The target was the C-terminal domain of glutathione S-transferase 2 from wheat, Triticum aestivum. Its binding site was a largely hydrophobic surface of helices and adjoining loops, with polar and charged residues at the margins.

Target sequence: GIEELAMVDVWTEVEAQQYYPAISPVVFECIIIPFIIPGGGAAPNQTVVDESLERLRGVLGIYEARLEKSRYLAGDSISFADLNHIPFTFYFMTTPYAKVFDEYPKVKAWWEMLMARPAVQRVCKHMPTEF

Starting sequence of the 94-residue minibinder: NLWEKLYELLKESGVLTEKFLESIKKFGDYIFDDEDDEDDEVDKIDVLFFRQLIRMILRIMGPGSELKKEIKELFNELYEEMLEELEEEDEDED

This is the structural model for those sequences.
């Protein structure tokens, strides 16, 4: 309904403005810089990683509170608001910092629920994962 | 054709390893050569993952690159085509 459509817009913006800026620097330092850029290979900038993880914990706390009240971010049904999170979270889960999600049981269950979907599994098989 | 042009610009950029470029080629070929319409959710996820891959690459390239501008323009054109295709599949709701 109209209410659920408005919530999809809200949580799509939360991904863009809060989630992505918090999670992406960890992925950049741990995955992109060492393995995807030619001549990379220095250890991750730990200051950037630590600051970004602190921000991510704050964002995941907000997500935890939301997911205590809602099956998916925008309501009872999966939507683009959930799916938008998958690409960078997928790569984040391959870093040594994946355990941060263990601190937020509803967020972790939500992630596992997304990854259990056959459509998500099919697309993830084609993601660039060999570095 | 647009995907092939975009891929050649990504390769020309020099900001990605050859191994990652091979992976990008396989992924893009899957997305743009795959006509399996088995599940609308897969099509939506394909679009989202492709968008995020390009978003990542553009961030690597830094500001001010003329090549980055060309990549953005090709990507925007291609992305709008992908969205239009998704909208046509969803218009059955009437």

All structures and binding effects described here, however plausible, were computed rather than measured. Each mutant was made from, and compared with, the best design so far, called the incumbent. Residues belong to the binder unless assigned to the target.

The first mutant carried Y30Q, in helix 2, where the tyrosine had rested against target H126. The substitution was expected to leave the complex about as strong, and it was not kept. Glutamine still touched the histidine and added a hydrogen bond to it, perhaps compensating for the missing ring.

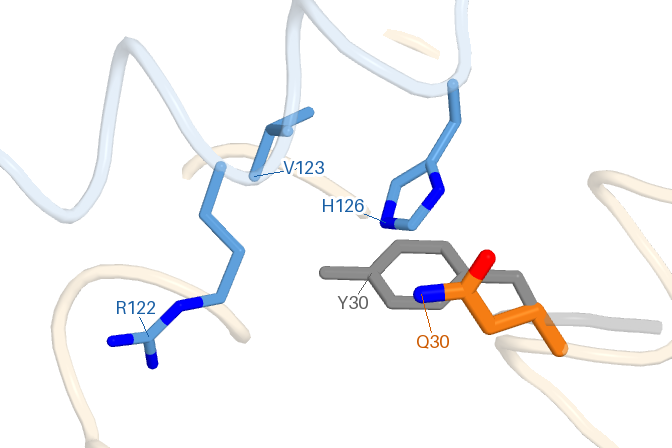
Y30Q near target R122, V123 and H126, with the old side chain in gray, the new one in orange and target residues in blue. Throughout, dashed lines are the polar contacts of just the one model drawn; the text follows the consensus of the predictions, so the two can differ.

D36E lengthened a loop aspartate that had no persistent contact with the target. Per the model, recognition probably remained intact, and the incumbent stood. Glutamate kept the same charge and likewise found no steady partner.

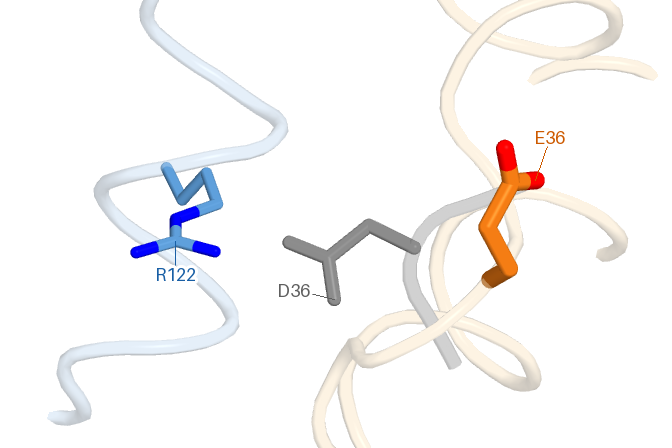
D36E near target R122.

V15I altered a loop valine that only grazed target I36, I37 and P38. The complex was predicted to form about as readily, so valine stayed. Isoleucine grazed the same residues, its extra carbon apparently adding no useful packing.

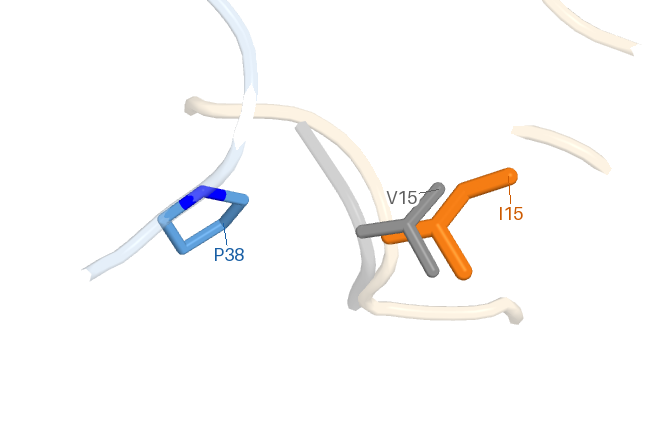
V15I beside target P38.

D90E lay in helix 4, where the aspartate made no lasting target contact. It was computed to be affinity-neutral and was set aside. Glutamate also remained clear of the target, so little effect was chemically reasonable.

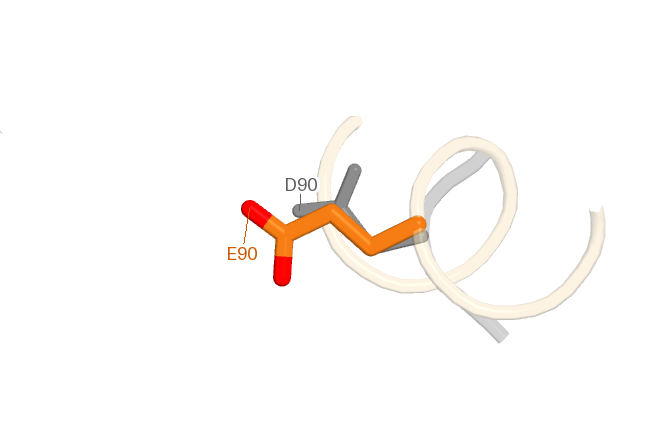
D90E, with no target residue close enough to be drawn.

The next mutant combined Y30N with I45F. Y30 had touched target H126, while I45, in helix 3, sat among target L83, A119, V120 and V123. The pair weakened the predicted interaction and was discarded. Asparagine scarcely reached the histidine, phenylalanine kept the isoleucine's partners, and the salt bridge from E41 to target R117 disappeared. The larger ring may have crowded its neighbors, although either substitution could have been responsible.

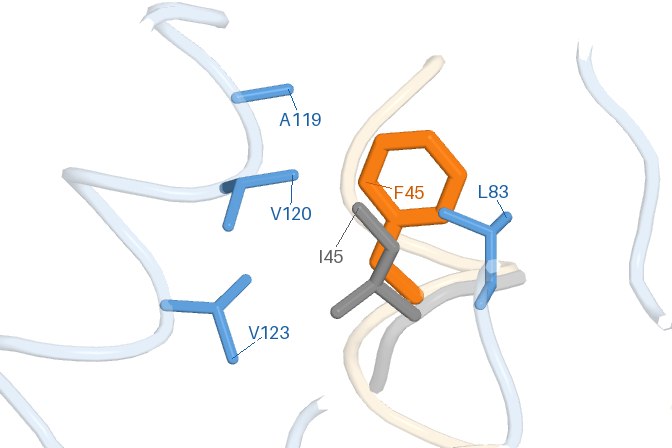
I45F among target L83, A119, V120 and V123.

Y30F was then paired with F49N. Y30 lay against target H126, and F49, in helix 3, against target I86, P87, V123, C124 and M127. This mutant was expected to weaken the complex and was rejected. F30 kept the histidine contact, but N49 retained only target P87 and V123, and E41 lost its salt bridge. A small polar amide probably filled this hydrophobic patch poorly, though F49N was not tested alone.

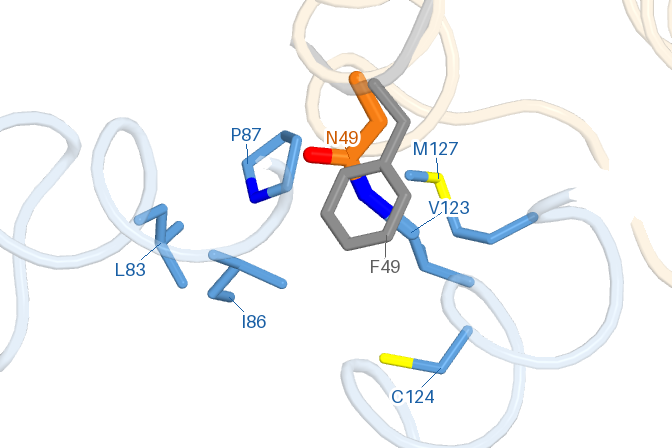
F49N with target L83, I86, P87, V123, C124 and M127.

D39M and R59L were introduced together. D39, in a loop, had brushed target A119, while R59, in helix 3, hydrogen-bonded to target S24 and leaned on target F28. In the model, the pair probably impaired recognition, and neither was kept. Methionine found no stable contact, and leucine only skimmed target Y20, S24 and F28. Two charged side chains had become hydrophobic with little packing in return, a possible reason for the decline.

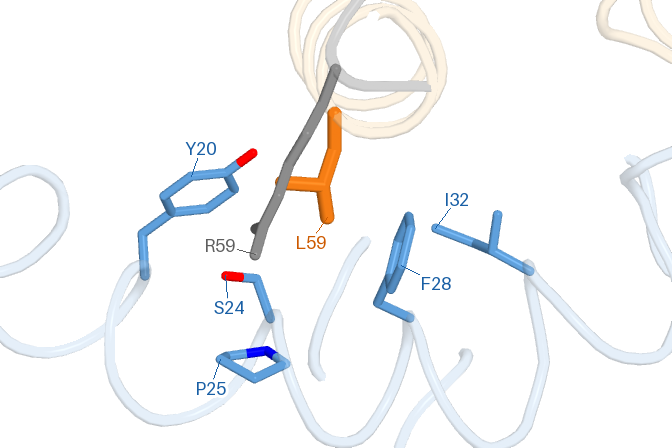
R59L near target Y20, S24, P25, F28 and I32.

R59D reversed the charge of the arginine that contacted target S24 and F28. The complex was predicted to form more readily, and this mutant became the incumbent. Aspartate hydrogen-bonded to target Y20 and packed against both that ring and target F28. A short carboxylate seemed well placed to accept a hydrogen bond from the tyrosine hydroxyl, which leucine could not do.

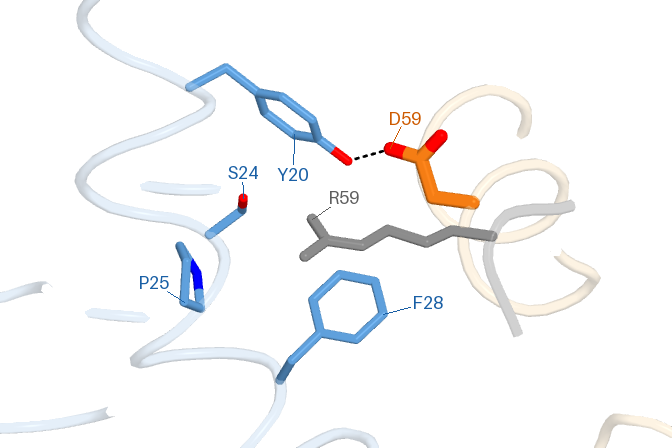
R59D near target Y20, S24, P25 and F28.

D46Y and I60F both placed rings on helix 3. D46 had only just reached target V123, whereas I60 nestled against target F28, I32 and I37. The combination was computed to reduce affinity and was dropped. Y46 packed against target V123 and hydrogen-bonded to target H126, but F27 lost both of those partners. F60 kept target I37 and exchanged target F28 and I32 for I33. The added bulk may have displaced existing packing, though neither substitution was isolated.

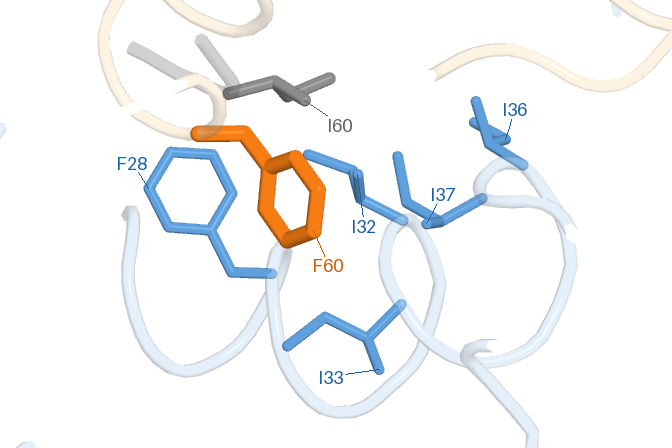
I60F near target F28, I32, I33, I36 and I37.

F27G removed a helix 2 ring that spanned target V123, H126, M127 and P128. It weakened the modelled interaction, so phenylalanine stayed. Glycine made no sustained contact, and T17, K19 and Q52 also lost contacts. The ring probably supplied hydrophobic packing directly, and glycine may also have loosened the helix.

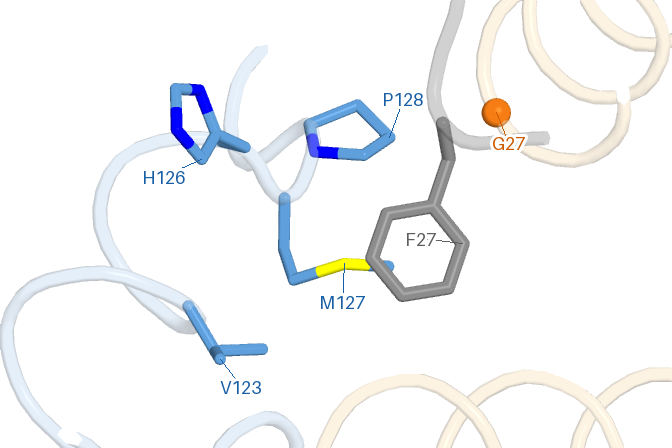
F27G opposite target V123, H126, M127 and P128.

L48M changed a helix 3 leucine that lay against target F80 and L83. The strength of the complex was expected to stay much the same, and the incumbent remained. Methionine preserved both contacts and also reached target N84, apparently serving as an equivalent hydrophobic filler.

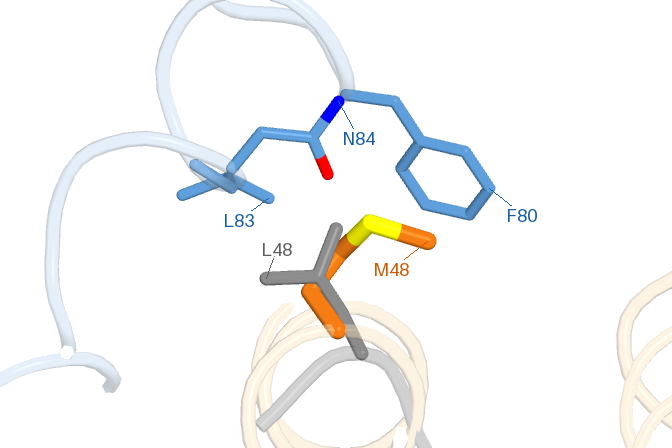
L48M beside target F80, L83 and N84.

K44E reversed the charge of a helix 3 lysine resting on target F80. Recognition was probably unaffected, according to the model, and lysine was retained. Glutamate touched the same ring, suggesting that this contact depended on the side chain's carbons more than its charge. E41 lost its salt bridge to target R117 without evident cost.

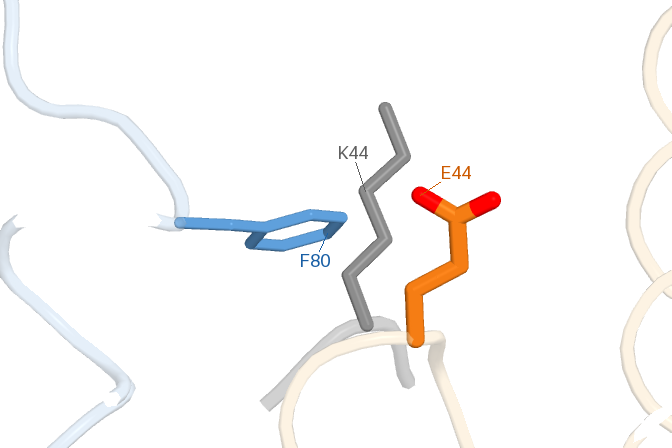
K44E beside target F80.

F20I replaced a helix 2 phenylalanine that contacted target I36, P128 and F131. The complex was predicted to form less readily, and the substitution was rejected. Isoleucine kept target I36 and F131 but no longer reached P128. Hydrophobicity alone seemed insufficient where a ring had bridged separate target loops.

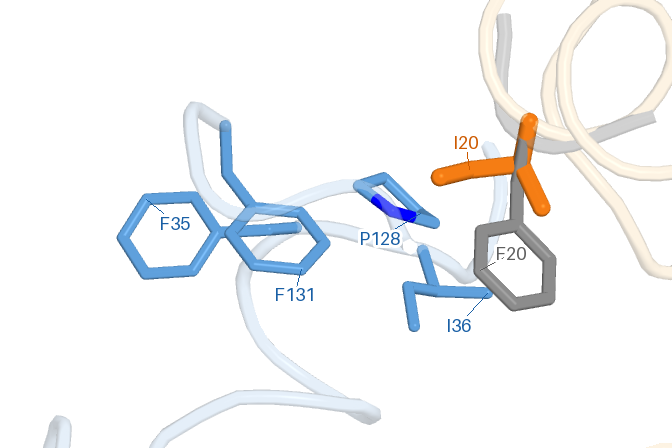
F20I among target F35, I36, P128 and F131.

L48V shortened the leucine lying against target F80 and L83. It was computed to enhance affinity and was carried into a new incumbent alongside R59D. Valine kept both partners and added target N84. Methionine had made the same contacts without benefit, so they did not explain the gain. The smaller side chain may have let the helix sit more comfortably.

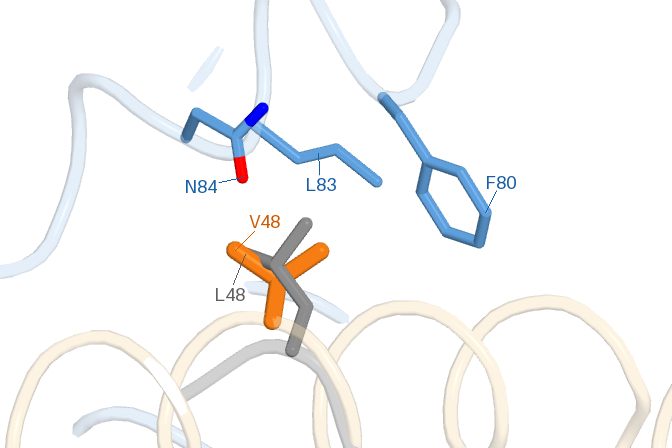
L48V beside target F80, L83 and N84.

S23G was combined with F49L. S23, in helix 2, had touched target P128, and F49 covered target I86, P87, V123, C124 and M127. The pair left the predicted interaction about the same and was not adopted. Glycine made only faint contact with target P128, while leucine kept all the ring's partners except target C124. Leucine may have been an adequate replacement, or the two substitutions may have offset each other.

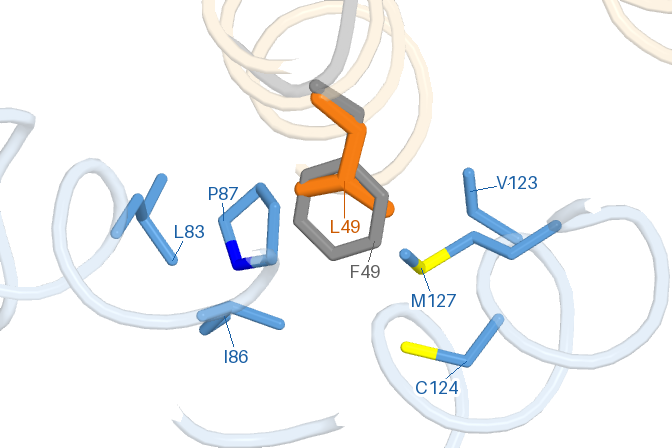
F49L with target L83, I86, P87, V123, C124 and M127.

Y30F, now on its own, removed the hydroxyl from the ring touching target H126. The complex was expected to be about as strong, and the incumbent held. Phenylalanine touched target R122 and V123 as well as H126, and D46 gained a salt bridge to target R122. The hydroxyl seemed dispensable, and the extra contacts brought no clear benefit.

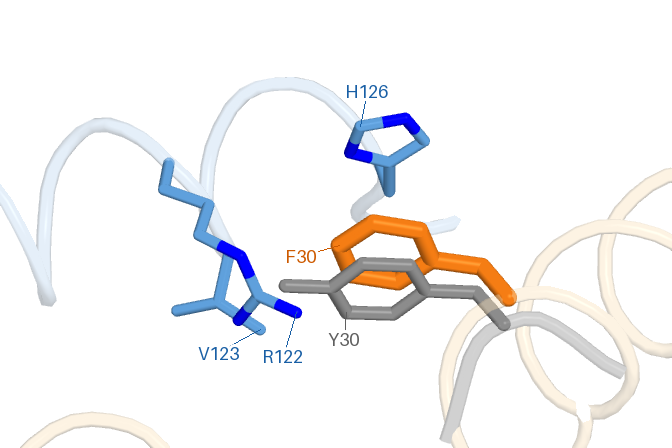
Y30F near target R122, V123 and H126.

S23G and Y30F were next combined, altering the helix 2 residues that touched target P128 and H126, respectively. Per the model, the pair probably enhanced recognition, and both joined the incumbent. G23 only brushed target P128, F30 packed against target V123 and H126, and L53 gained target M127, although F27 lost target P128. Since Y30F alone had been neutral, the gain seemed to require glycine, by itself or with F30. Removing the serine side chain may have allowed the helices to resettle.

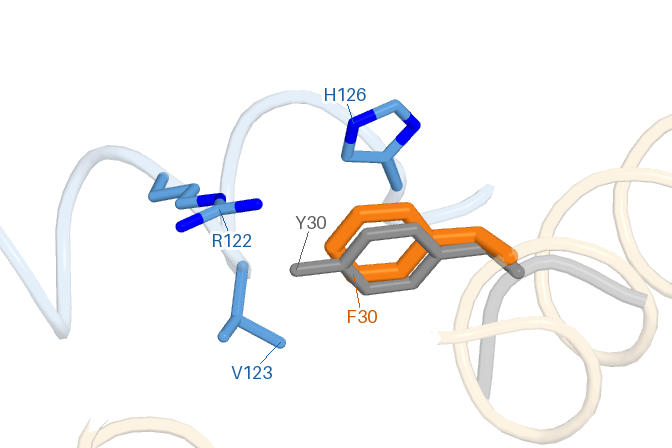
Y30F, in the mutant also carrying S23G, near target R122, V123 and H126.

D46S removed the charge from a residue that lightly touched target V123. The complex was predicted to form about as readily, so aspartate stayed. Serine was equally peripheral, suggesting that the charge mattered little here.

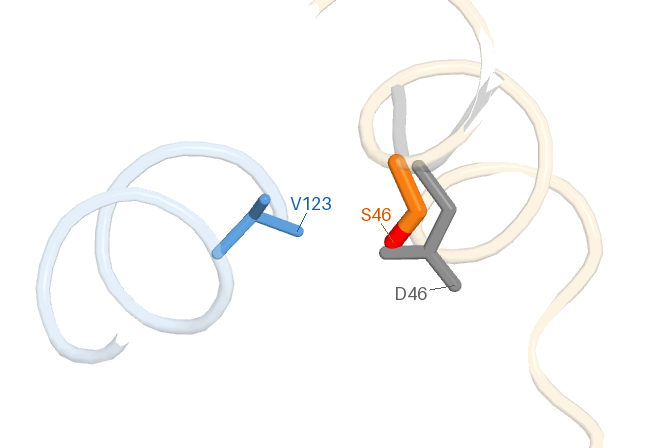
D46S beside target V123.

F49L was paired with L53I in helix 3. F49 had covered target I86, P87, V123, C124 and M127, and L53 lay against target M127 and P128. The pair was computed to reduce affinity and was rejected. L49 again lost target C124, while I53 lost target P128 and scarcely touched M127. The earlier tolerance of F49L cast suspicion on L53I, but the two losses of packing may have compounded.

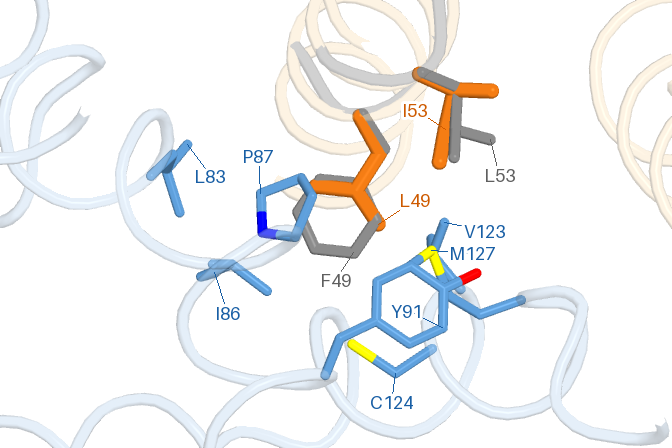
F49L and L53I with target L83, I86, P87, Y91, V123, C124 and M127.

The best design thus carried S23G, Y30F, L48V and R59D. It was predicted to bind far better than the starting design, with a confidently modelled interface.

Final sequence: NLWEKLYELLKESGVLTEKFLEGIKKFGDFIFDDEDDEDDEVDKIDVVFFRQLIRMILDIMGPGSELKKEIKELFNELYEEMLEELEEEDEDED

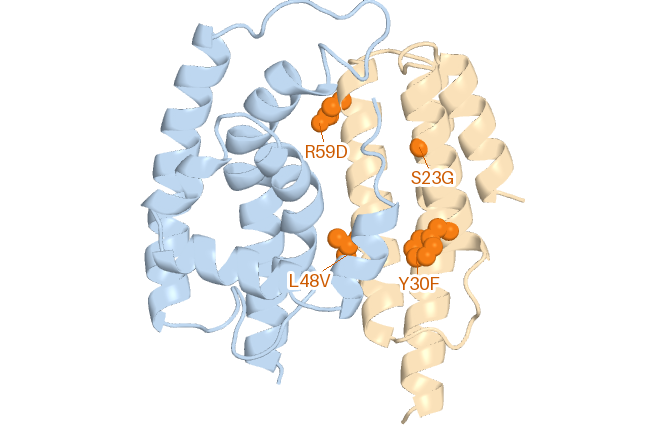
The whole final complex, with the target in pale blue, the binder in pale orange and side chains that differ from the start as orange spheres.

For this target, the predictions favored a hydrophobic face built from helices 2 and 3. It needed the rings of F20 and F27, which lay along target V123 and the stretch from H126 to F131. The same face kept F49 over target I86, P87 and C124, with aliphatic I45, L53 and I60 around it, although these positions were varied only in pairs. Valine was preferred at position 48, against target F80 and L83, and glycine at 23 together with phenylalanine at 30. At the polar margin, the predictions favored aspartate at 59, hydrogen-bonded to target Y20.

The predictions argued against removing the rings at 20 and 27 and, less certainly, against a small polar residue at 49, isoleucine at 53, or bulky rings at 45, 46 and 60. Conservative substitutions away from the interface offered nothing, and additional contacts alone did not ensure better predicted binding.